# Mutating a minibinder against microspherule protein 1-like

Target, a microspherule protein 1-like sequence from rosids: MTAMIDNFLRYQNEETKRAIIRLEQGAHSYMQRAIASHGAFAVLYGRHSKHYIKKPEVLLGRATEDIIVDIDLGREGRANKISRRQAIIEMDKRGSFCLKNLGKCSISVNNKEVGPGQSLSLISSCLIEIRGMPFVFETSQTCVKQYLDNITKNNQL

Starting minibinder: DDEFFEEILEVAEDIIEFAEEEFGEDDEMYDELIFALLEVIQKAKIFIKKDSSGDDDDVDEAEEALEEAIADFFEVVKEALEKLQ

Predicted complex (target, then binder):
């Protein structure tokens, strides 16, 4: 096990790169079909739940009797110390996404820390970690474009 | 070594194809396999990036995270095989 990892970085040949690309493309293709079939343009994919994103601003957090969230992070198991309003994921008018940390705990995006009150641009296929709970964020550019085209059409009526 | 990781990637591809056939893309077990695979892929990409930067402490941390993701993936595979019995 350890010897495999030690050699992985020294041996980044074309075969290893092609295998990683092939696997990522296969998983991406699956995720693209899933996003489209659910009428969404993005998904936050967790270990125990999938959260399809169908609107340009979604609130992530721990749902309580008093607080309603769009994505209930409590469904991923023990959500100790997750803020009731933990983060916002939003899409701008150009189809770009960002994450804003509203909570008191740090969020990690591809191993980059997003501290309380900070924001970070999101790209498709990024790994988001909140209190040790991993999520993969995926977007469908096709579905994003369709959503934005519909908004533009409605605004010009 | 490098051959072992290449074998892991090839096995993962075969497992995903098998799971799609046996469970279907709508099955929760297929979803768990896809997520575990995605976590392996992302940790591997992070590991490669950190190693090229030369920060030894960050590399060790990323290596440990990748090893954990691989172990988790095969635990999910074990669960999938048990479900088929």
């Amino acid at each position: 096990m350890t010897a495999m990892i030690d050699n992985f970085l020294r041996y980044q040949n074309e075969e290893t790169k092609r295998a990683i690309i092939r696997l990522e493309q296969g998983a991406h293709s699956y995720m693209q079909r899933a996003i489209a079939s659910h009428g969404a343009f993005a998904v936050l994919y967790g270990r125990h739940s999938k959260h399809y994103i169908k609107k340009p601003e979604v609130l992530l957090g721990r749902a309580t009797e008093d607080i309603i969230v769009d994505i209930d992070l409590g469904r991923e198991g023990r959500a100790n110390k997750i803020s009731r309003r933990q983060a916002i994921i939003e899409m701008d008018k150009r189809g770009s996404f960002c994450l804003k940390n509203l909570g008191k705990c740090s969020i990690s995006v591809n191993n980059k820390e997003v501290g309380p009150g900070q924001s970070l641009s999101l790209i498709s296929s990024c790994l988001i970690e909140i209190r040790g709970m991993p999520f993969v964020f995926e977007t469908s550019q096709t579905c994003v474009k369709q959503y934005l085209d519909n908004i533009t059409k409605n605004n010009q009526l | 070594d490098d051959e072992f990781f290449e074998e892991i990637l090839e096995v993962a591809e075969d497992i995903i194809e098998f799971a799609e056939e046996e469970f279907g893309e709508d099955d929760e077990m297929y979803d768990e396999l896809i997520f575990a695979l995605l976590e392996v892929i992302q940790k591997a990409k992070i590991f490669i990036k950190k190693d090229s930067s030369g920060d030894d402490d960050d590399v060790d941390e990323a290596e440990e995270a990748l090893e954990e993701a691989i172990a988790d993936f095969f635990e999910v595979v074990k669960e999938a095989l048990e479900k088929l019995q």

All structures here are model-generated, and their binding effects are predicted, not measured.

## 1. Lys45→Arg

Problem: The starting design is the incumbent, or best so far. Lys45, in its second helix, forms a salt bridge with target Glu24. Can arginine substitute?

Solution: The variant is less likely to bind, by the model. No reliable pose emerges, so contacts cannot explain why, but keeping the positive charge is apparently not enough.

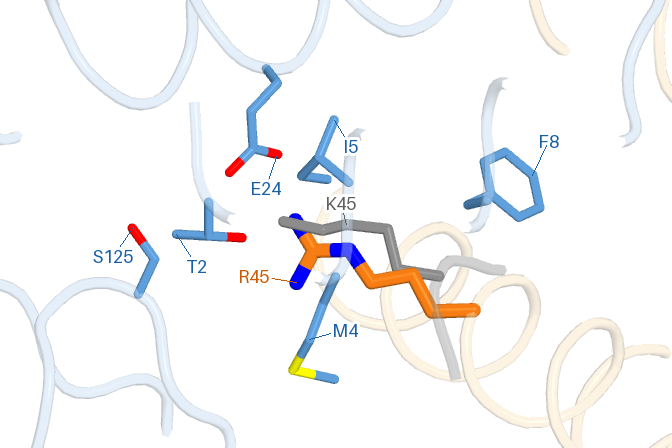
Lys45→Arg near target Glu24 and Phe8, with the old side chain gray, the new one orange and target residues blue. Here and below, any dashes link polar atoms that lie close in one sampled model; only those that persist from model to model count as bonds in the text.

## 2. Leu9→Met and Phe35→Met

Problem: Binder Leu9, in the first helix, rests on target Ala19 and Leu23. Binder Phe35, in the second, touches target Tyr45, Gly46, Arg47, Pro134, Phe135 and Val136. What if both become methionine?

Solution: The model finds binding less likely and settles on no clear pose. Flexible methionine may fit these surfaces less snugly, though neither mutation can be blamed individually.

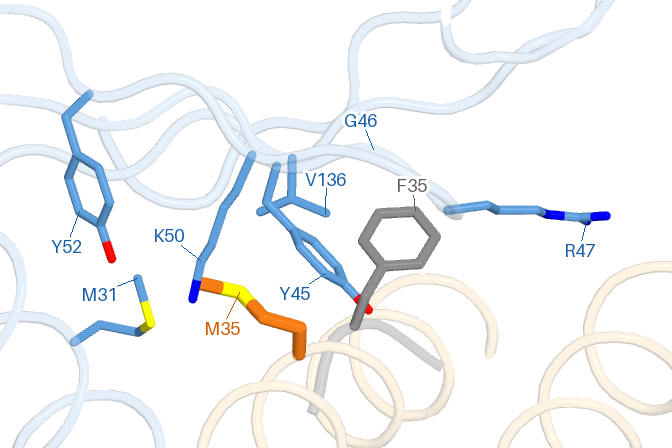
Phe35→Met beside target Tyr45, Gly46, Arg47 and Val136.

## 3. Asp72→Tyr

Problem: Asp72, in the binder's third helix, forms a salt bridge with target Arg47. How does tyrosine compare?

Solution: By the model, this variant is more likely to bind, and it becomes the incumbent. Tyr72 lies against Arg47 and hydrogen-bonds to its backbone, while binder Glu68 takes up a salt bridge to it. Binder Asp31 and Ile34 gain packing on target Tyr30 and Ala27, respectively. The ring probably helps by adding contact surface while a neighbor supplies the charge.

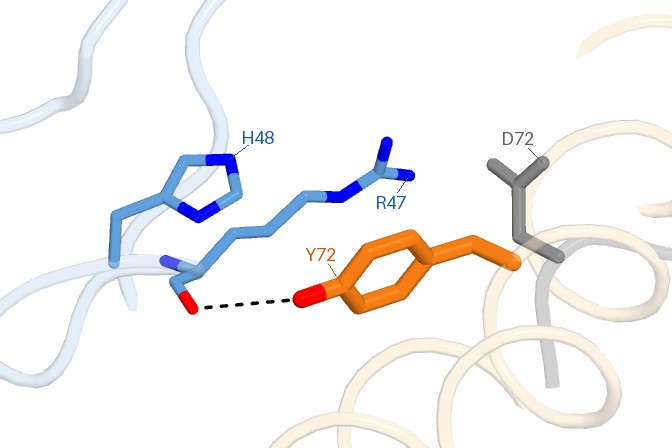
Asp72→Tyr beside target Arg47 and His48.

## 4. Asp2→His

Problem: Asp2, at the start of the binder's first helix, has no lasting target contact. What does histidine do there?

Solution: The variant is about as likely to bind, by the model, and the incumbent stays. His2 finds no steady partner either, which probably explains the tie, although binder Leu9 loses touch with target Ala19.

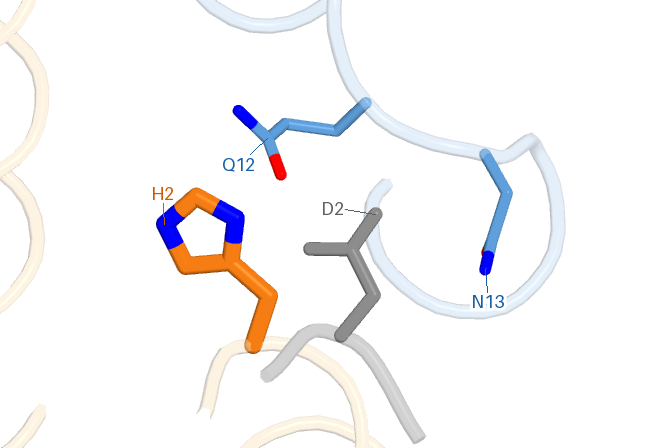
Asp2→His near target Gln12 and Asn13.

## 5. Leu37→Lys and Lys45→Arg

Problem: In the binder's second helix, Leu37 sits against target Leu23, and Lys45 pairs with target Glu24. How do these mutations fare together?

Solution: The variant is far less likely to bind, by the model, and has no dependable pose. Arg45 alone was already unfavorable in the starting design. Lys37 plausibly adds to the cost by putting a charge against a hydrophobic side chain, but it is never tested alone.

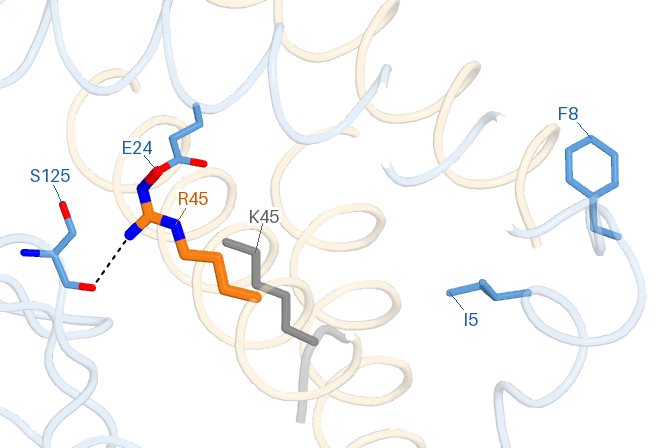
Lys45→Arg near target Ile5, Phe8, Glu24 and Ser125.

## 6. Tyr72→Glu

Problem: Binder Tyr72 lies along target Arg47 and hydrogen-bonds to its backbone. What happens with glutamate?

Solution: Binding becomes less likely, by the model, so Tyr72 stays. Glu72 packs against Arg47 and forms a salt bridge, but the backbone hydrogen bond disappears, as does the bridge from binder Glu68. Both acids tried here trail tyrosine, suggesting that its ring and hydrogen bond are worth more than a direct charge pair.

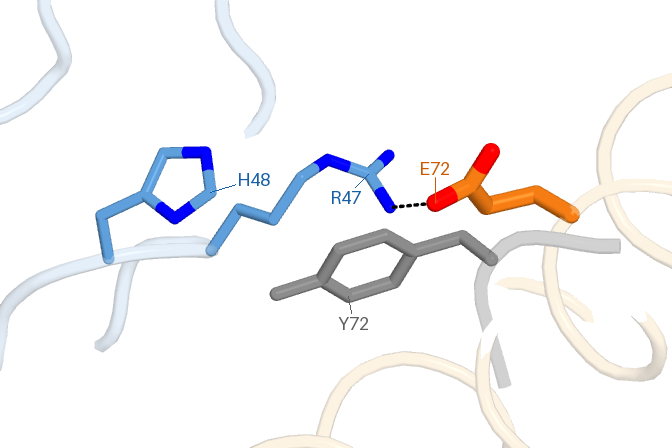
Tyr72→Glu beside target Arg47 and His48.

## 7. Phe35→Glu

Problem: Binder Phe35 nestles against target Tyr45, Gly46, Arg47, Phe135 and Val136. What is the effect of an acid here?

Solution: The model rates the variant less likely to bind. Glu35 gives up that packing for a salt bridge with target Lys50, and the binder shifts, pulling its loop residue Glu25 off target Tyr30. A charge pair seems poor compensation for an aromatic ring on this largely hydrophobic patch.

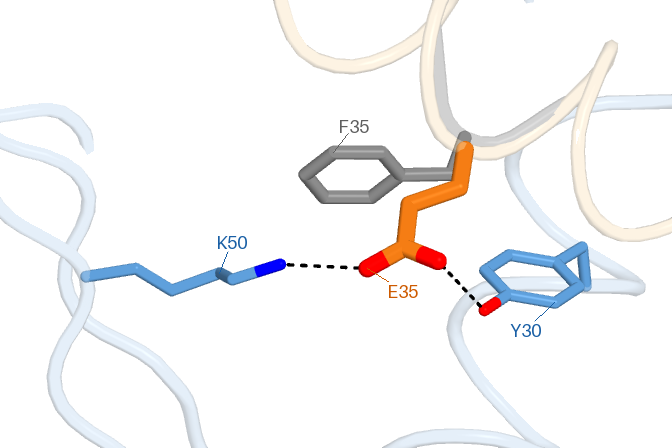
Phe35→Glu near target Tyr30 and Lys50, with the old binder laid onto the new pose.

## 8. Lys45→Glu

Problem: Binder Lys45 pairs with target Glu24. What follows from reversing its charge?

Solution: This variant is less likely to bind, by the model, and its placement is uncertain. Repulsion from Glu24 is plausible, but arginine also lost ground, so lysine's shape may matter along with its charge.

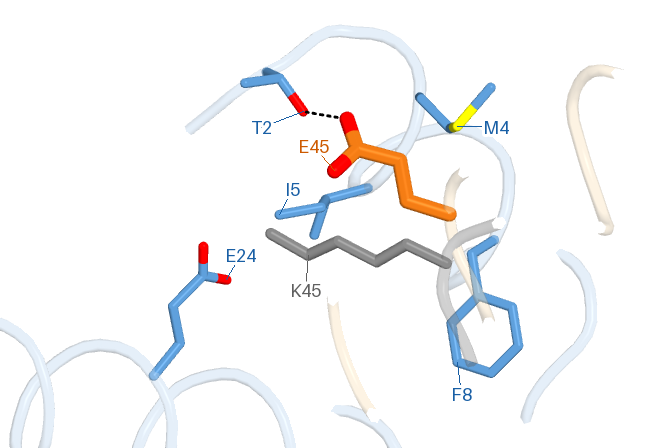
Lys45→Glu near target Met4, Phe8 and Glu24.

## 9. Ile34→Val

Problem: Ile34, in the binder's second helix, touches target Ala27 and Tyr30. How does the smaller valine perform?

Solution: The modelled likelihood of binding is about the same, and Ile34 is retained. Val34 reaches both partners, though binder Asp31 stops packing on target Tyr30. Isoleucine's extra carbon appears to contribute little.

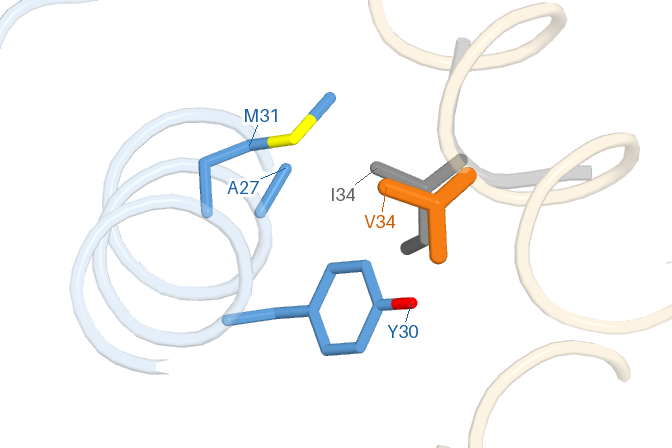
Ile34→Val beside target Ala27, Tyr30 and Met31.

## 10. Glu6→Arg

Problem: Glu6, in the binder's first helix, hydrogen-bonds to target Asn13, and in the starting design it lay close to target Glu15. What does arginine change?

Solution: The variant is more likely to bind, by the model, and takes over as incumbent. Arg6 packs against Glu15, while binder Phe5 and Lys45 both gain contact with target Ile20. No salt bridge to Glu15 appears, so the benefit may come from better packing and the removal of an acid near another acid.

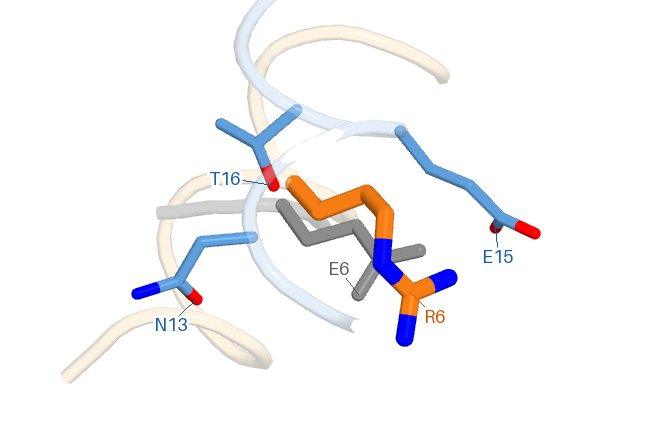
Glu6→Arg beside target Asn13, Glu15 and Thr16.

## 11. Ala44→Ser and Ile48→Thr

Problem: Late in the binder's second helix, Ala44 grazes target Ile20 and Ile48 leans on target Lys17. What if both carry hydroxyl groups?

Solution: By the model, the variant is less likely to bind. The pose moves and both new residues meet target Phe8. Binder Phe5 loses target Ile20, and binder Ile41 loses target Leu23. Added polarity may unsettle the hydrophobic packing, but the two effects cannot be separated.

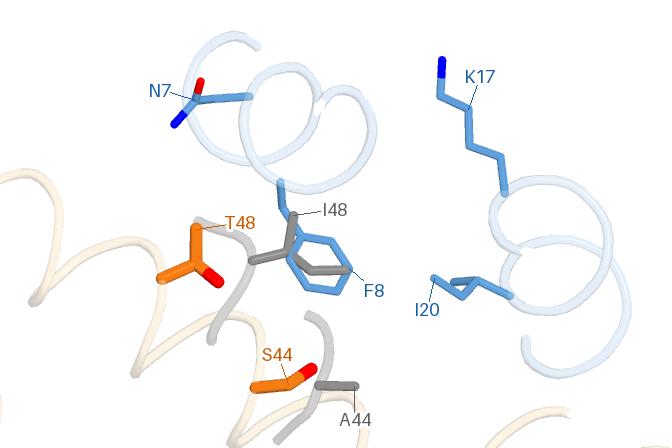
Ala44→Ser and Ile48→Thr near target Phe8, Lys17 and Ile20.

## 12. Ile16→Leu

Problem: Ile16, in the binder's first helix, makes no regular contact with the target. What comes of swapping it for its isomer?

Solution: The model judges binding less likely. Leu16 also stays clear of the target, while binder Lys45 loses target Ile20 and binder Glu13 gains packing on target Arg22. These contacts offer no clear explanation, though packing within the binder may change.

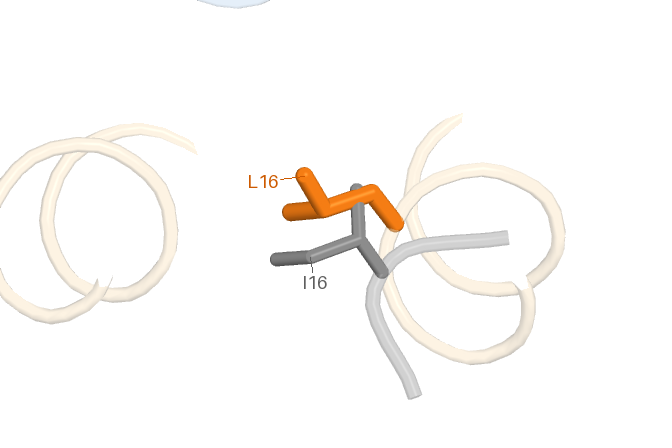
Ile16→Leu, with no target residue close enough to draw.

## 13. Phe23→Glu and Glu39→Tyr

Problem: Phe23, in the binder's first helix, has no steady target partner. Glu39, in the second, forms a salt bridge with target Arg47 and touches target Pro134. How does this pair of mutations fare?

Solution: The variant is less likely to bind, by the model. Tyr39 packs against target Leu127 and Pro134 but loses the bridge, and Glu23 finds no steady partner. The binder shifts, breaking the bonds from its Glu25 to target Tyr30 and Arg33. Either the lost charge pair or weaker packing inside the binder could be responsible.

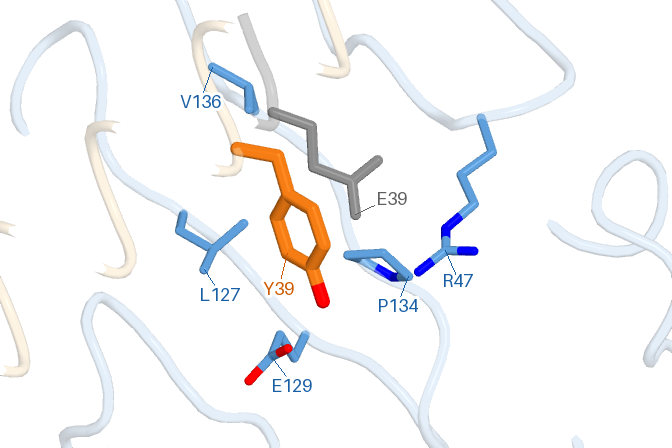
Glu39→Tyr near target Arg47, Leu127, Glu129 and Pro134.

## 14. Phe5→Ile

Problem: Phe5, in the binder's first helix, contacts target Thr16 and Ile20. What does isoleucine do in its place?

Solution: This variant is more likely to bind, by the model, and is the new incumbent. Binder Ile5 keeps only the Thr16 contact, and binder Asp2 gains a backbone hydrogen bond to that threonine. Binder Phe35 trades target Gly46 and Arg47 for Met31 and Val43. The contacts are mixed, but a smaller side chain may let the helix seat better.

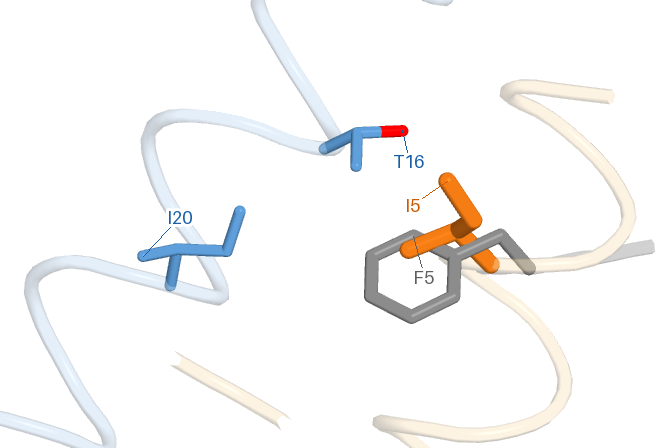
Phe5→Ile beside target Thr16 and Ile20.

## 15. Leu9→Asn and Tyr30→Ile

Problem: Binder Leu9 rests on target Ile20 and Leu23, and binder Tyr30, in the second helix, meets the target's own Tyr30. What happens when both change?

Solution: Binding is far less likely, by the model. Asn9 touches target Ala19 and Leu23, and Ile30 still reaches target Tyr30, but the pose shifts, and binder Asp2 and Arg6 lose contacts with the target helix. A polar amide on a hydrophobic surface and the loss of an aromatic pairing are both plausible causes.

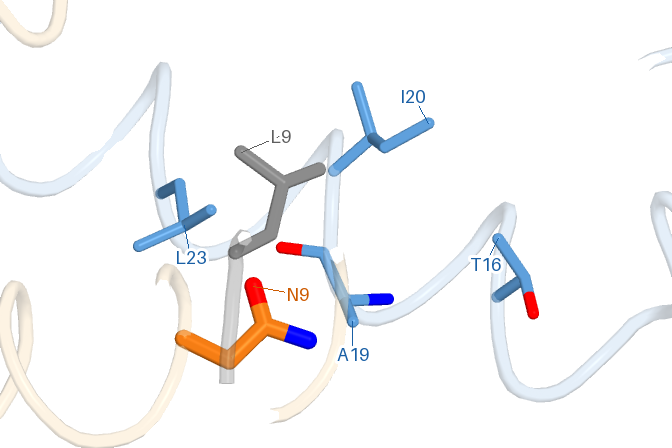
Leu9→Asn beside target Thr16, Ala19, Ile20 and Leu23.

## 16. Ile5→Leu and Arg6→Leu

Problem: Binder Ile5 touches target Thr16, while binder Arg6 hydrogen-bonds to target Gln12 and packs against Glu15 and Thr16. How do two leucines compare?

Solution: The model finds the variant more likely to bind, making it the incumbent. Leu5 keeps Thr16, and Leu6 keeps only Glu15. Binder Leu9 regains target Ala19, and binder Phe35 returns to target Gly46 and Arg47. Leucine's preference for helices may help, though neither mutation can be credited alone. Position 6 appears not to need a positive charge.

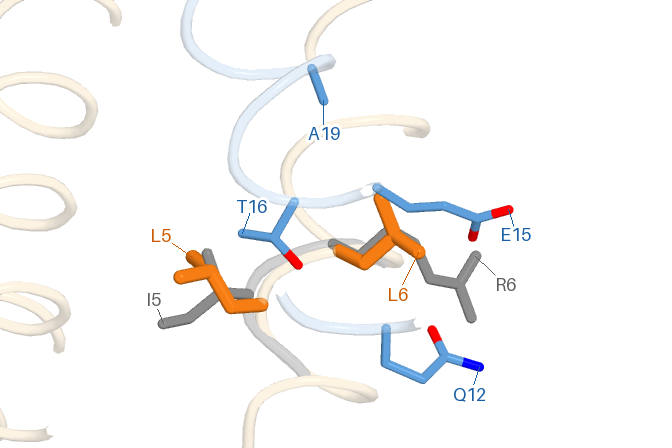
Ile5→Leu and Arg6→Leu near target Gln12, Glu15, Thr16 and Ala19.

## The best design

Variant 16 is the best overall, differing from the start by Phe5→Leu, Glu6→Leu and Asp72→Tyr. By the model, it is far more likely to bind than the starting design, and its interface is predicted with confidence.

Final sequence: DDEFLLEILEVAEDIIEFAEEEFGEDDEMYDELIFALLEVIQKAKIFIKKDSSGDDDDVDEAEEALEEAIAYFFEVVKEALEKLQ

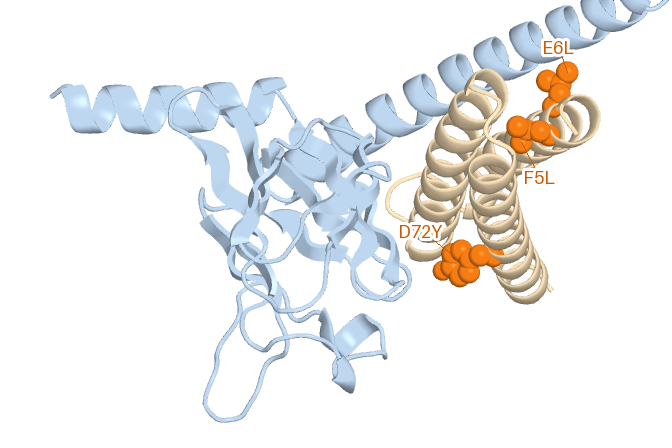
The final complex, with the target pale blue, the binder pale orange and side chains that differ from the start as orange spheres.

## What this target wants

The predictions favor hydrophobic side chains along the target helix from Thr16 to Met31, supplied by binder Leu5, Leu9, Ile34, Leu37, Leu38 and Ile41. Aliphatic residues beat phenylalanine at position 5, and valine is tolerated at 34. Position 6, facing target Glu15, does better with arginine or, alongside Leu5, leucine than with an acid.

They also favor aromatic rings at two binder sites: phenylalanine at 35, against target Tyr45 and Val136, and tyrosine at 72, against target Arg47. Lysine is preferred at 45, opposite target Glu24. Other modelled salt bridges, none tested alone, join binder Glu13 to target Arg22, Glu25 to Arg33, Asp31 to Lys50, Lys43 to Glu129, and both Glu39 and Glu68 to Arg47.

The predictions discourage acids at binder positions 35, 45 and 72, and arginine at 45. Polar replacements at 9, 37, 44 and 48 also look risky, though that evidence comes only from paired mutations. Even away from the interface, as at binder Ile16, a conservative swap can lower predicted binding.